# Replacements in a minibinder against DNA polymerase III subunit chi

A phenylalanine sits in a surface loop of our target, with a tryptophan on a helix close by. The target is DNA polymerase III subunit chi from Gammaproteobacteria incertae sedis, and a 77-residue minibinder meets this aromatic pair mainly through its first helix. Every structure and binding outcome here comes from computation rather than measurement.

Target sequence: MSRVDFYILQNSVADGRYLFACKLAEKVHSLGNRIYIHTSSAADSAALDELLWTFRAGSFLPHAVSQDESMPVLIGHDSEPTDQRQVLINLAGSVPSFFSRFERVVEIIENGDAERQDGRVRFISYREHGIEPTPHNLTL

Starting binder: MSRAERRYLERYYEKALRYYIEEYREGASPEEIFEDLLHNAGFDEELARAAVEDVLDHYRSGSEEPTFRRYRELYEQ

Here is the predicted structure of the unmutated complex.
């Protein structure tokens, strides 16, 4: 059964959800894990792909959008990866149907009323699958 | 190596080269840069050595832009 972590941002930062996803992907990769980052669209995947190059000058995190499953960090928006990966980072608006393939699922909630409401919907969805998500409050 | 893999490696190398040019300017030694390329950036020894040489070539040349000569010697042809 998947472990689900909710990271709840206590401050407003431009692109905070995406920025935290990059920082987390770097950390999780350094621990020896392979990661899938799920986005809502090709445009979102391209934006994240570029952010992973630029979010920190000293970061050298190997990544690709969907077509190169050899990369330890894979970004996708239409399909799930075919290879085994330990960590899913969800940047889409809904819980992916394939989330249970992953040992760990990460949700990120930006500061704001609408964002917290959308996050609560996803939180309840995991509970309906029999998972009690773990919330973590943080300042980015 | 596929065309996609080669293009990815080139971008990765360029990012590393520009980063370590600044580190060198700020006082990092060639030995420190080499170690960091191996252990933090994940370069193999041959690629790490090429990157250090490209950093030093850039510094010695005084050029605004790095030339990637040592990288090209490894992977082009």
């Amino acid at each position: 059964m998947s472990r689900v972590d909710f990271y709840i941002l206590q401050n407003s930062v431009a692109d905070g959800r995406y920025l935290f996803a990059c920082k987390l992907a770097e950390k999780v990769h350094s621990l020896g894990n392979r990661i899938y980052i799920h986005t809502s669209s090709a445009a979102d995947s391209a934006a994240l792909d570029e952010l992973l190059w630029t979010f920190r000058a000293g970061s050298f995190l190997p990544h690709a959008v969907s077509q190169d499953e050899s990369m330890p960090v894979l970004i996708g928006h239409d399909s799930e990866p075919t290879d085994q990966r330990q960590v899913l980072i969800n940047l889409a608006g809904s819980v992916p149907s394939f989330f249970s393939r992953f040992e760990r699922v990460v949700e990120i909630i930006e500061n704001g009323d609408a964002e917290r409401q959308d996050g609560r919907v996803r939180f309840i969805s995991y509970r309906e699958h029999g998972i009690e998500p773990t919330p973590h409050n943080l300042t980015l | 190596m596929s065309r996609a893999e080669r293009r990815y490696l080139e971008r990765y190398y360029e990012k590393a080269l520009r980063y370590y040019i600044e580190e060198y300017r700020e006082g990092a030694s060639p030995e420190e840069i080499f170690e960091d390329l191996l252990h933090n950036a994940g370069f193999d020894e041959e690629l790490a050595r090429a990157a250090v040489e490209d950093v030093l070539d850039h510094y010695r040349s005084g050029s605004e832009e790095p030339t990637f000569r040592r990288y090209r010697e490894l992977y082009e042809q």

## L to M at position 37, A to I at position 51

Against the target, this variant is predicted to perform better than the starting design, and it becomes the running best. Neither position, in helices 2 and 3, steadily touches the target before or after. Elsewhere, binder Y8 gains a hydrogen bond to target D49 and contact with A64, while binder Y12 trades its bond to the target F60 backbone for packing against P62. The pair may act by adjusting the helical bundle.

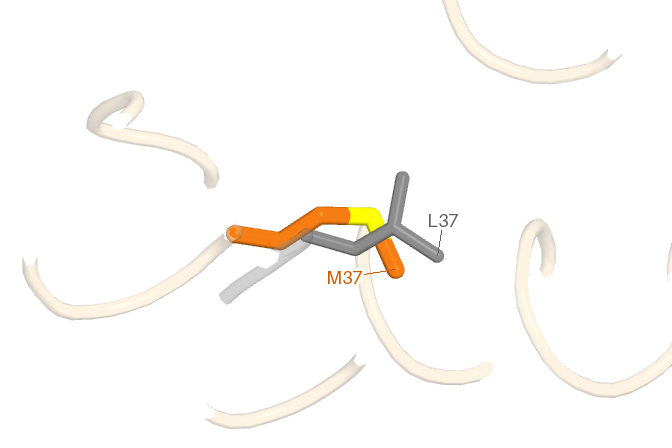
L to M at position 37, with the old side chain gray and the new orange; target residues, blue in close-ups, are too distant to appear. The close-ups each come from a single predicted structure, whose polar contacts are dashed; the text goes by what most predictions agree on, which may be fewer bonds.

## Y to I at position 12, F to L at position 43

The pair is modelled as binding-neutral and is not kept. In helix 1, I12 still meets target W53 and F60 but loses P62, and the binder's loop residue L43 only grazes the F60 ring that F43 rested against. Aliphatic side chains appear adequate here.

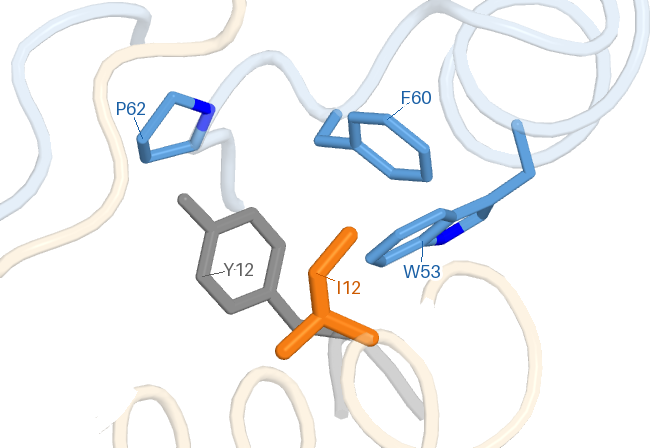
Y to I at position 12, beside target W53, F60 and P62.

## Y to K at position 8, A to V at position 16

These helix 1 replacements render the binder far less potent in predicted binding, and both are dropped. Binder Y8 had bonded to target D49 and lain against W53, H63, A64 and M71, while binder A16 touched target F60. The variant cannot be placed reliably; losing the ring or crowding F60 could each be responsible.

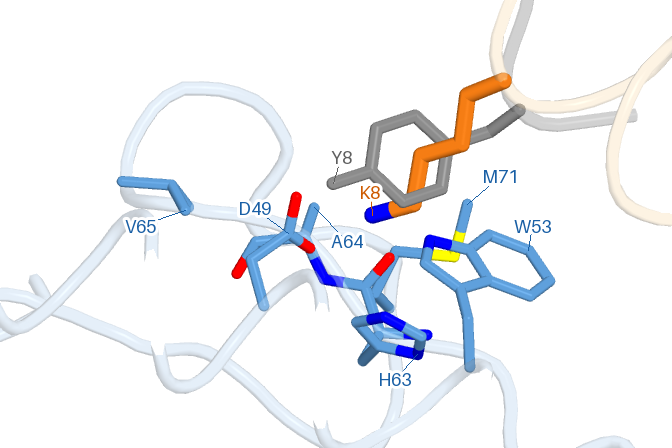
Y to K at position 8, overlaid on the earlier pose, with target D49, W53, H63, A64 and M71.

## E to Y at position 5, K to F at position 15

With these changes to helix 1, the computed outcome is a steep decline, so the running best stands. Binder E5 had sat near the like-charged target D68. Binder K15 had hydrogen-bonded to the backbone of target W53, R56 and S59, which a phenyl ring cannot do. That loss is a plausible cause, though no dependable pose emerges.

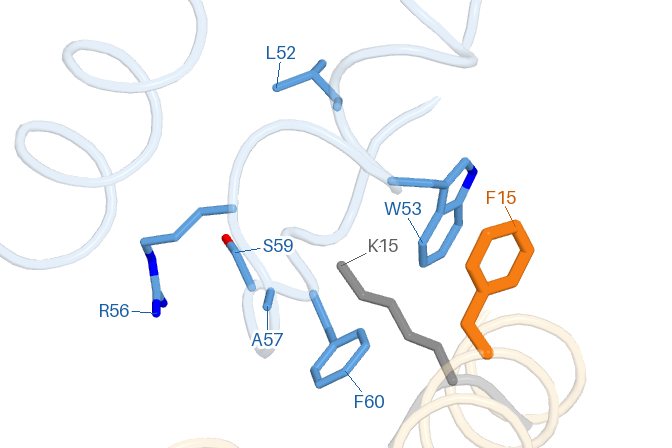
K to F at position 15, among target W53, R56, A57, S59 and F60.

## E to R at position 5, K to I at position 15

This variant is predicted to perform far worse than the running best and is discarded. Its placement is again uncertain. Arginine should suit target D68, but any benefit may be swamped by removing the binder K15 amine.

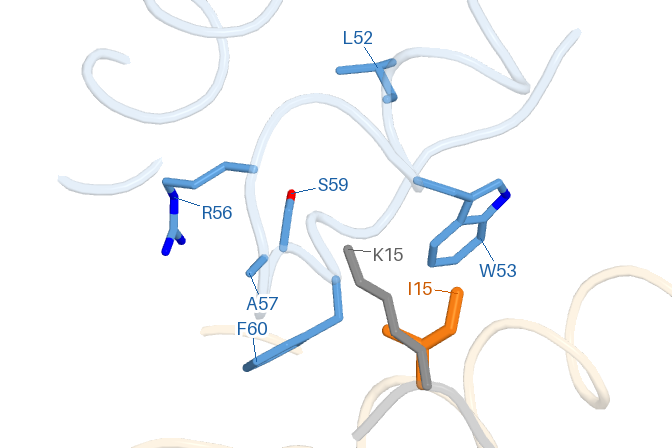
K to I at position 15, among target W53, R56, A57, S59 and F60.

## E to A at position 10, T to D at position 67

Together these are a large gain for predicted binding, and both carry forward. Neither site, in helix 1 and a loop, has a lasting target contact in either form. However, binder S2 and A4 now engage target E69, and binder E5 no longer sits close to target D68. Binder Y8 gives up target D49 and A64 and bonds to the F60 backbone. The benefit looks indirect and cannot be assigned to either replacement.

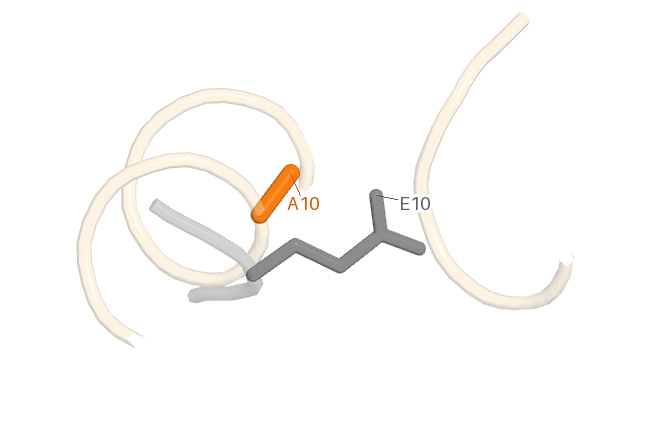
E to A at position 10, with no target residue near enough to draw.

## K to L at position 15

Leucine renders the binder less potent in the prediction, so lysine stays. Binder K15 bonds to the backbone of target W53, R56, A57 and S59 and lies against W53, A57 and F60; leucine keeps only the W53 packing. Backbone carbonyls welcome an ammonium group, and a shorter hydrocarbon probably leaves them unsatisfied.

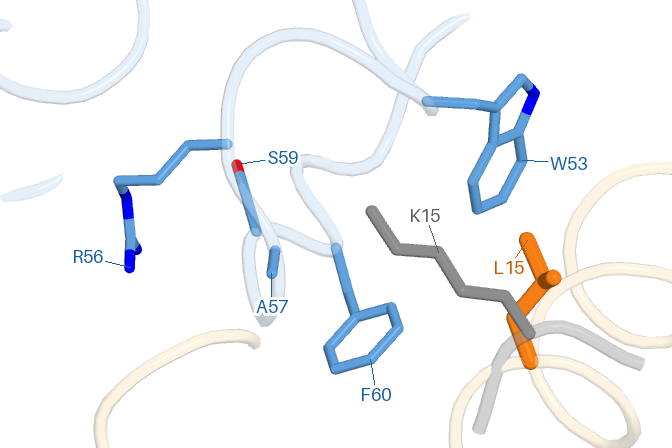
K to L at position 15, facing target W53, R56, A57, S59 and F60.

## K to R at position 15, Y to L at position 19

The modelled result of these changes is a sharp decline, and neither is retained. Binder Y19, one helical turn beyond K15, had covered target A57, G58 and F60. Leucine may cover that loop poorly, or arginine may fit awkwardly, but there is no trustworthy pose to inspect.

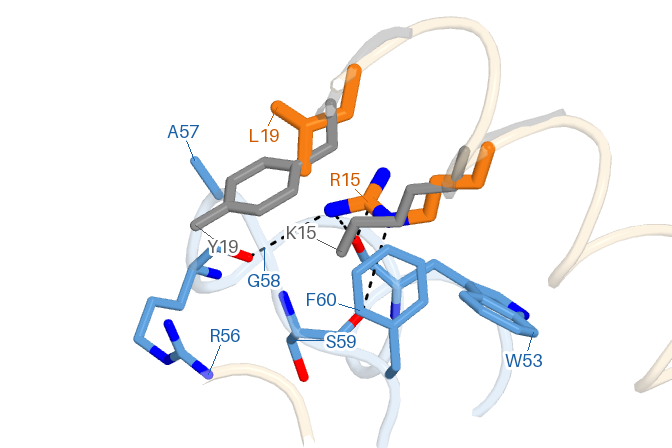
K to R at position 15 and Y to L at position 19, with target W53 and R56 through F60.

## N to T at position 40

This variant is expected to perform on par with the running best, which stays unchanged. Binder N40 in helix 2 touches target F60 and threonine does not, so that contact seems dispensable.

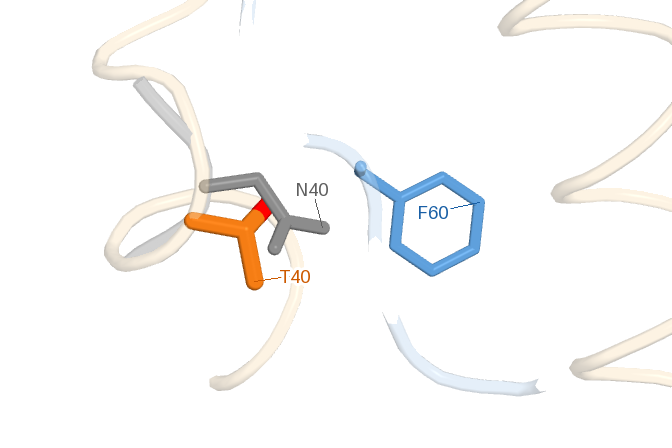
N to T at position 40, near target F60.

## R to K at position 11

This helix 1 replacement is a large loss for computed binding and is rejected. Lysine still leans on target W53 but loses the salt bridge to E50; a new contact between binder F43 and target F60 does not compensate. Charge alone seems insufficient without arginine's reach and broad guanidinium group.

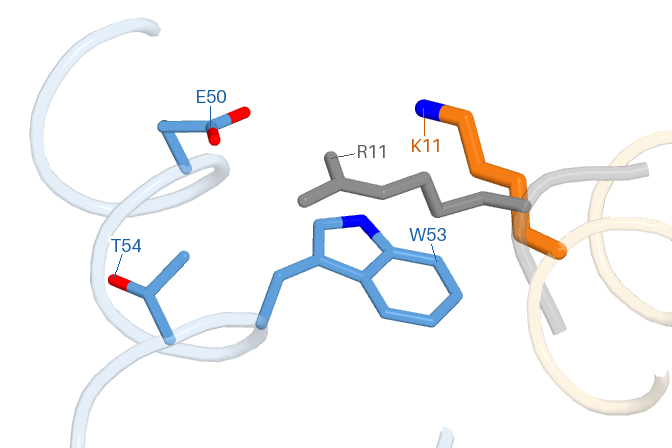
R to K at position 11, with target E50, W53 and T54.

## Y to F at position 71

Removing this hydroxyl is predicted to render the binder far less potent, so tyrosine remains. Neither ring, in binder helix 4, makes a persistent target contact, and the contacts do not explain the result.

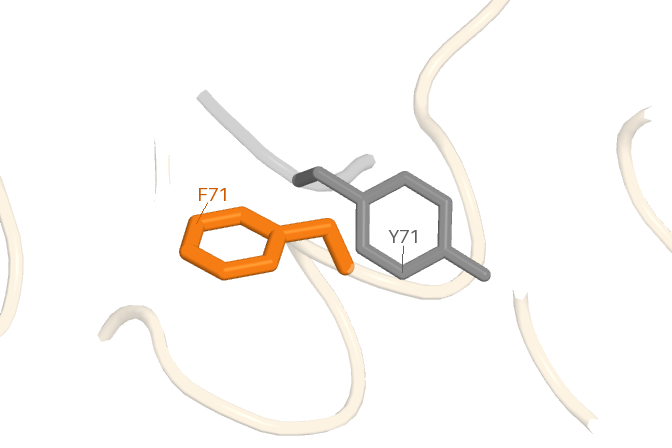
Y to F at position 71, with the old binder overlaid on the new pose and no target residue in range.

## Y to L at position 12, K to R at position 15

After both replacements, predicted binding is essentially unchanged, and the running best holds. Binder L12 keeps target F60 and adds W53, while binder F43 also reaches F60. Binder R15 retains its backbone bond and packing only with target W53. Arginine is thus tolerable in this setting, perhaps because extra packing offsets the lost bonds.

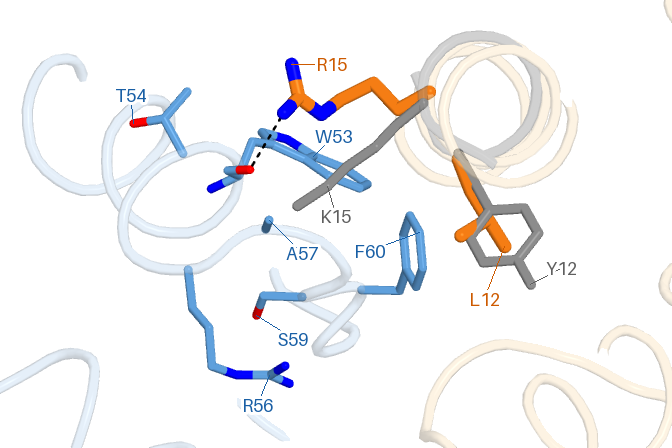
Y to L at position 12 and K to R at position 15, with target W53, R56, A57, S59 and F60.

## Y to A at position 12

The alanine variant is modelled to perform better than the running best and takes its place. Binder Y12 rested on target F60, whereas A12 touches target W53, and binder A41 and F43 now meet F60. Removing the bulky ring may let these neighbours close in.

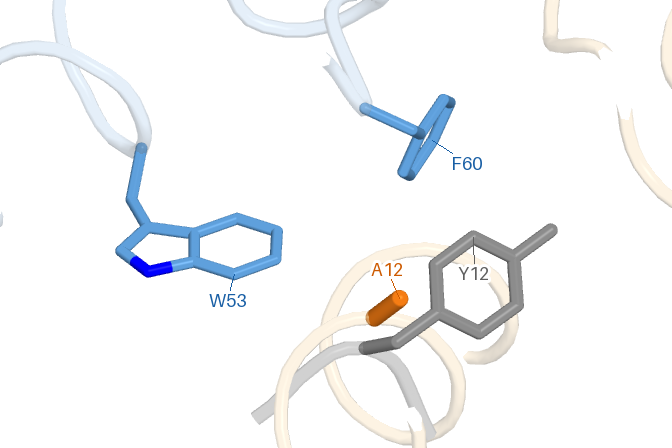
Y to A at position 12, beside target W53 and F60.

## H to F at position 58, F to R at position 68

This pair is a predicted gain for binding and is kept. These binder positions, in helix 3 and a loop, lack steady target contacts before and after. The contacts offer no explanation, and neither replacement can take the credit alone.

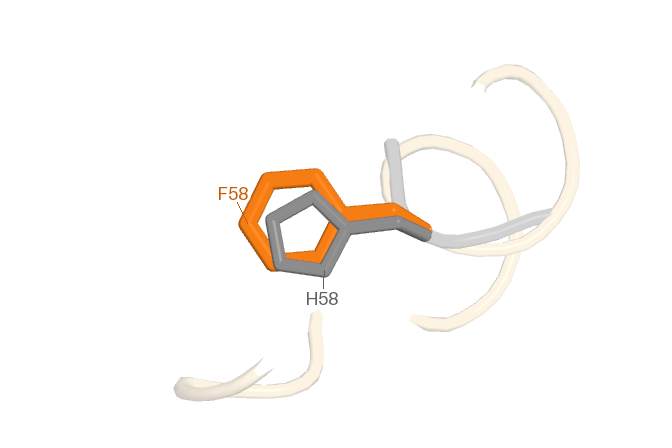
H to F at position 58, with no target residue close enough to show.

## S to V at position 2, K to L at position 15

These replacements leave the binder far less potent in the model and are dropped. Near the binder's N terminus, valine loses the S2 hydrogen bond to target E69. Binder L15 touches target W53 and F60 but forms none of lysine's backbone bonds. Both polar losses may contribute.

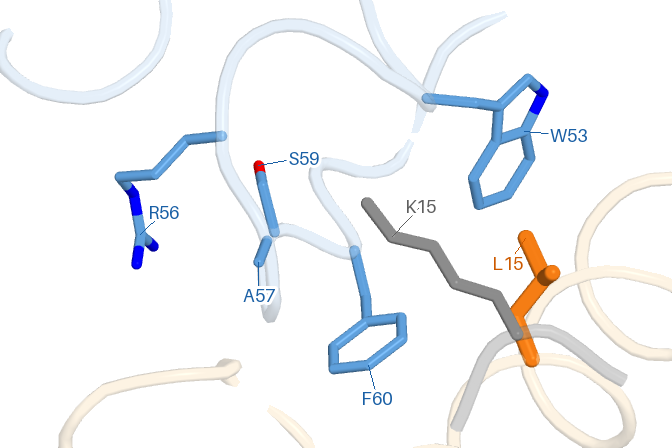
K to L at position 15, with target W53, R56, A57, S59 and F60.

## Y to L at position 8, R to K at position 11

With these changes, the expected outcome is a large decline in binding, and neither is adopted. Binder L8 keeps target M71 but loses W53, P62 and the F60 backbone bond. Binder K11 again misses target E50, and binder S2 and A4 release target E69. Since K11 alone is already costly in the predictions, leucine's share is unclear.

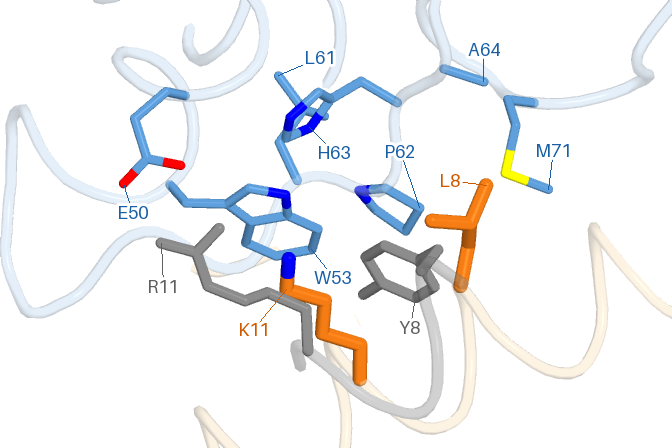
Y to L at position 8 and R to K at position 11, with target E50, W53, P62 and M71.

## The final design and what the target wants

The best design overall is the variant that adds F58 and R68 to the earlier M37, I51, A10, D67 and A12. Its predicted binding is far better than the start's, with a confidently modelled interface.

Final binder: MSRAERRYLARAYEKALRYYIEEYREGASPEEIFEDMLHNAGFDEELARAIVEDVLDFYRSGSEEPDRRRYRELYEQ

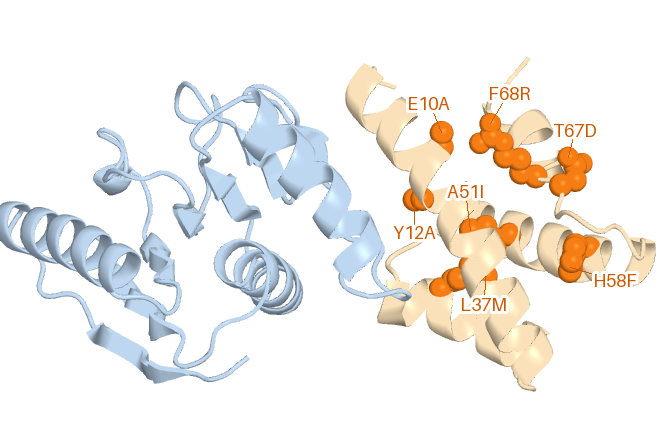
The final complex, with the target pale blue, the binder pale orange and side chains that differ from the start as orange spheres.

The predictions favor a helix that covers target W53 and F60 while satisfying the polar groups around them. They prefer arginine at binder position 11 for target E50, and lysine at 15 for the backbone of target W53 and the following loop, although arginine there is tolerated alongside L12. Alanine is favored over tyrosine at 12, with binder A16, Y20, A41 and F43 gathered around target F60. Binder Y8, Y19 and S2 look worth keeping, as does the small A16, though none is tested alone. Binder R7 adds a salt bridge to target D49.

The models argue against hydrophobic side chains at binder position 15, lysine at 11 and phenylalanine at 71. They also favor keeping the accepted pairs outside the interface, which improve predicted binding without steadily touching the target.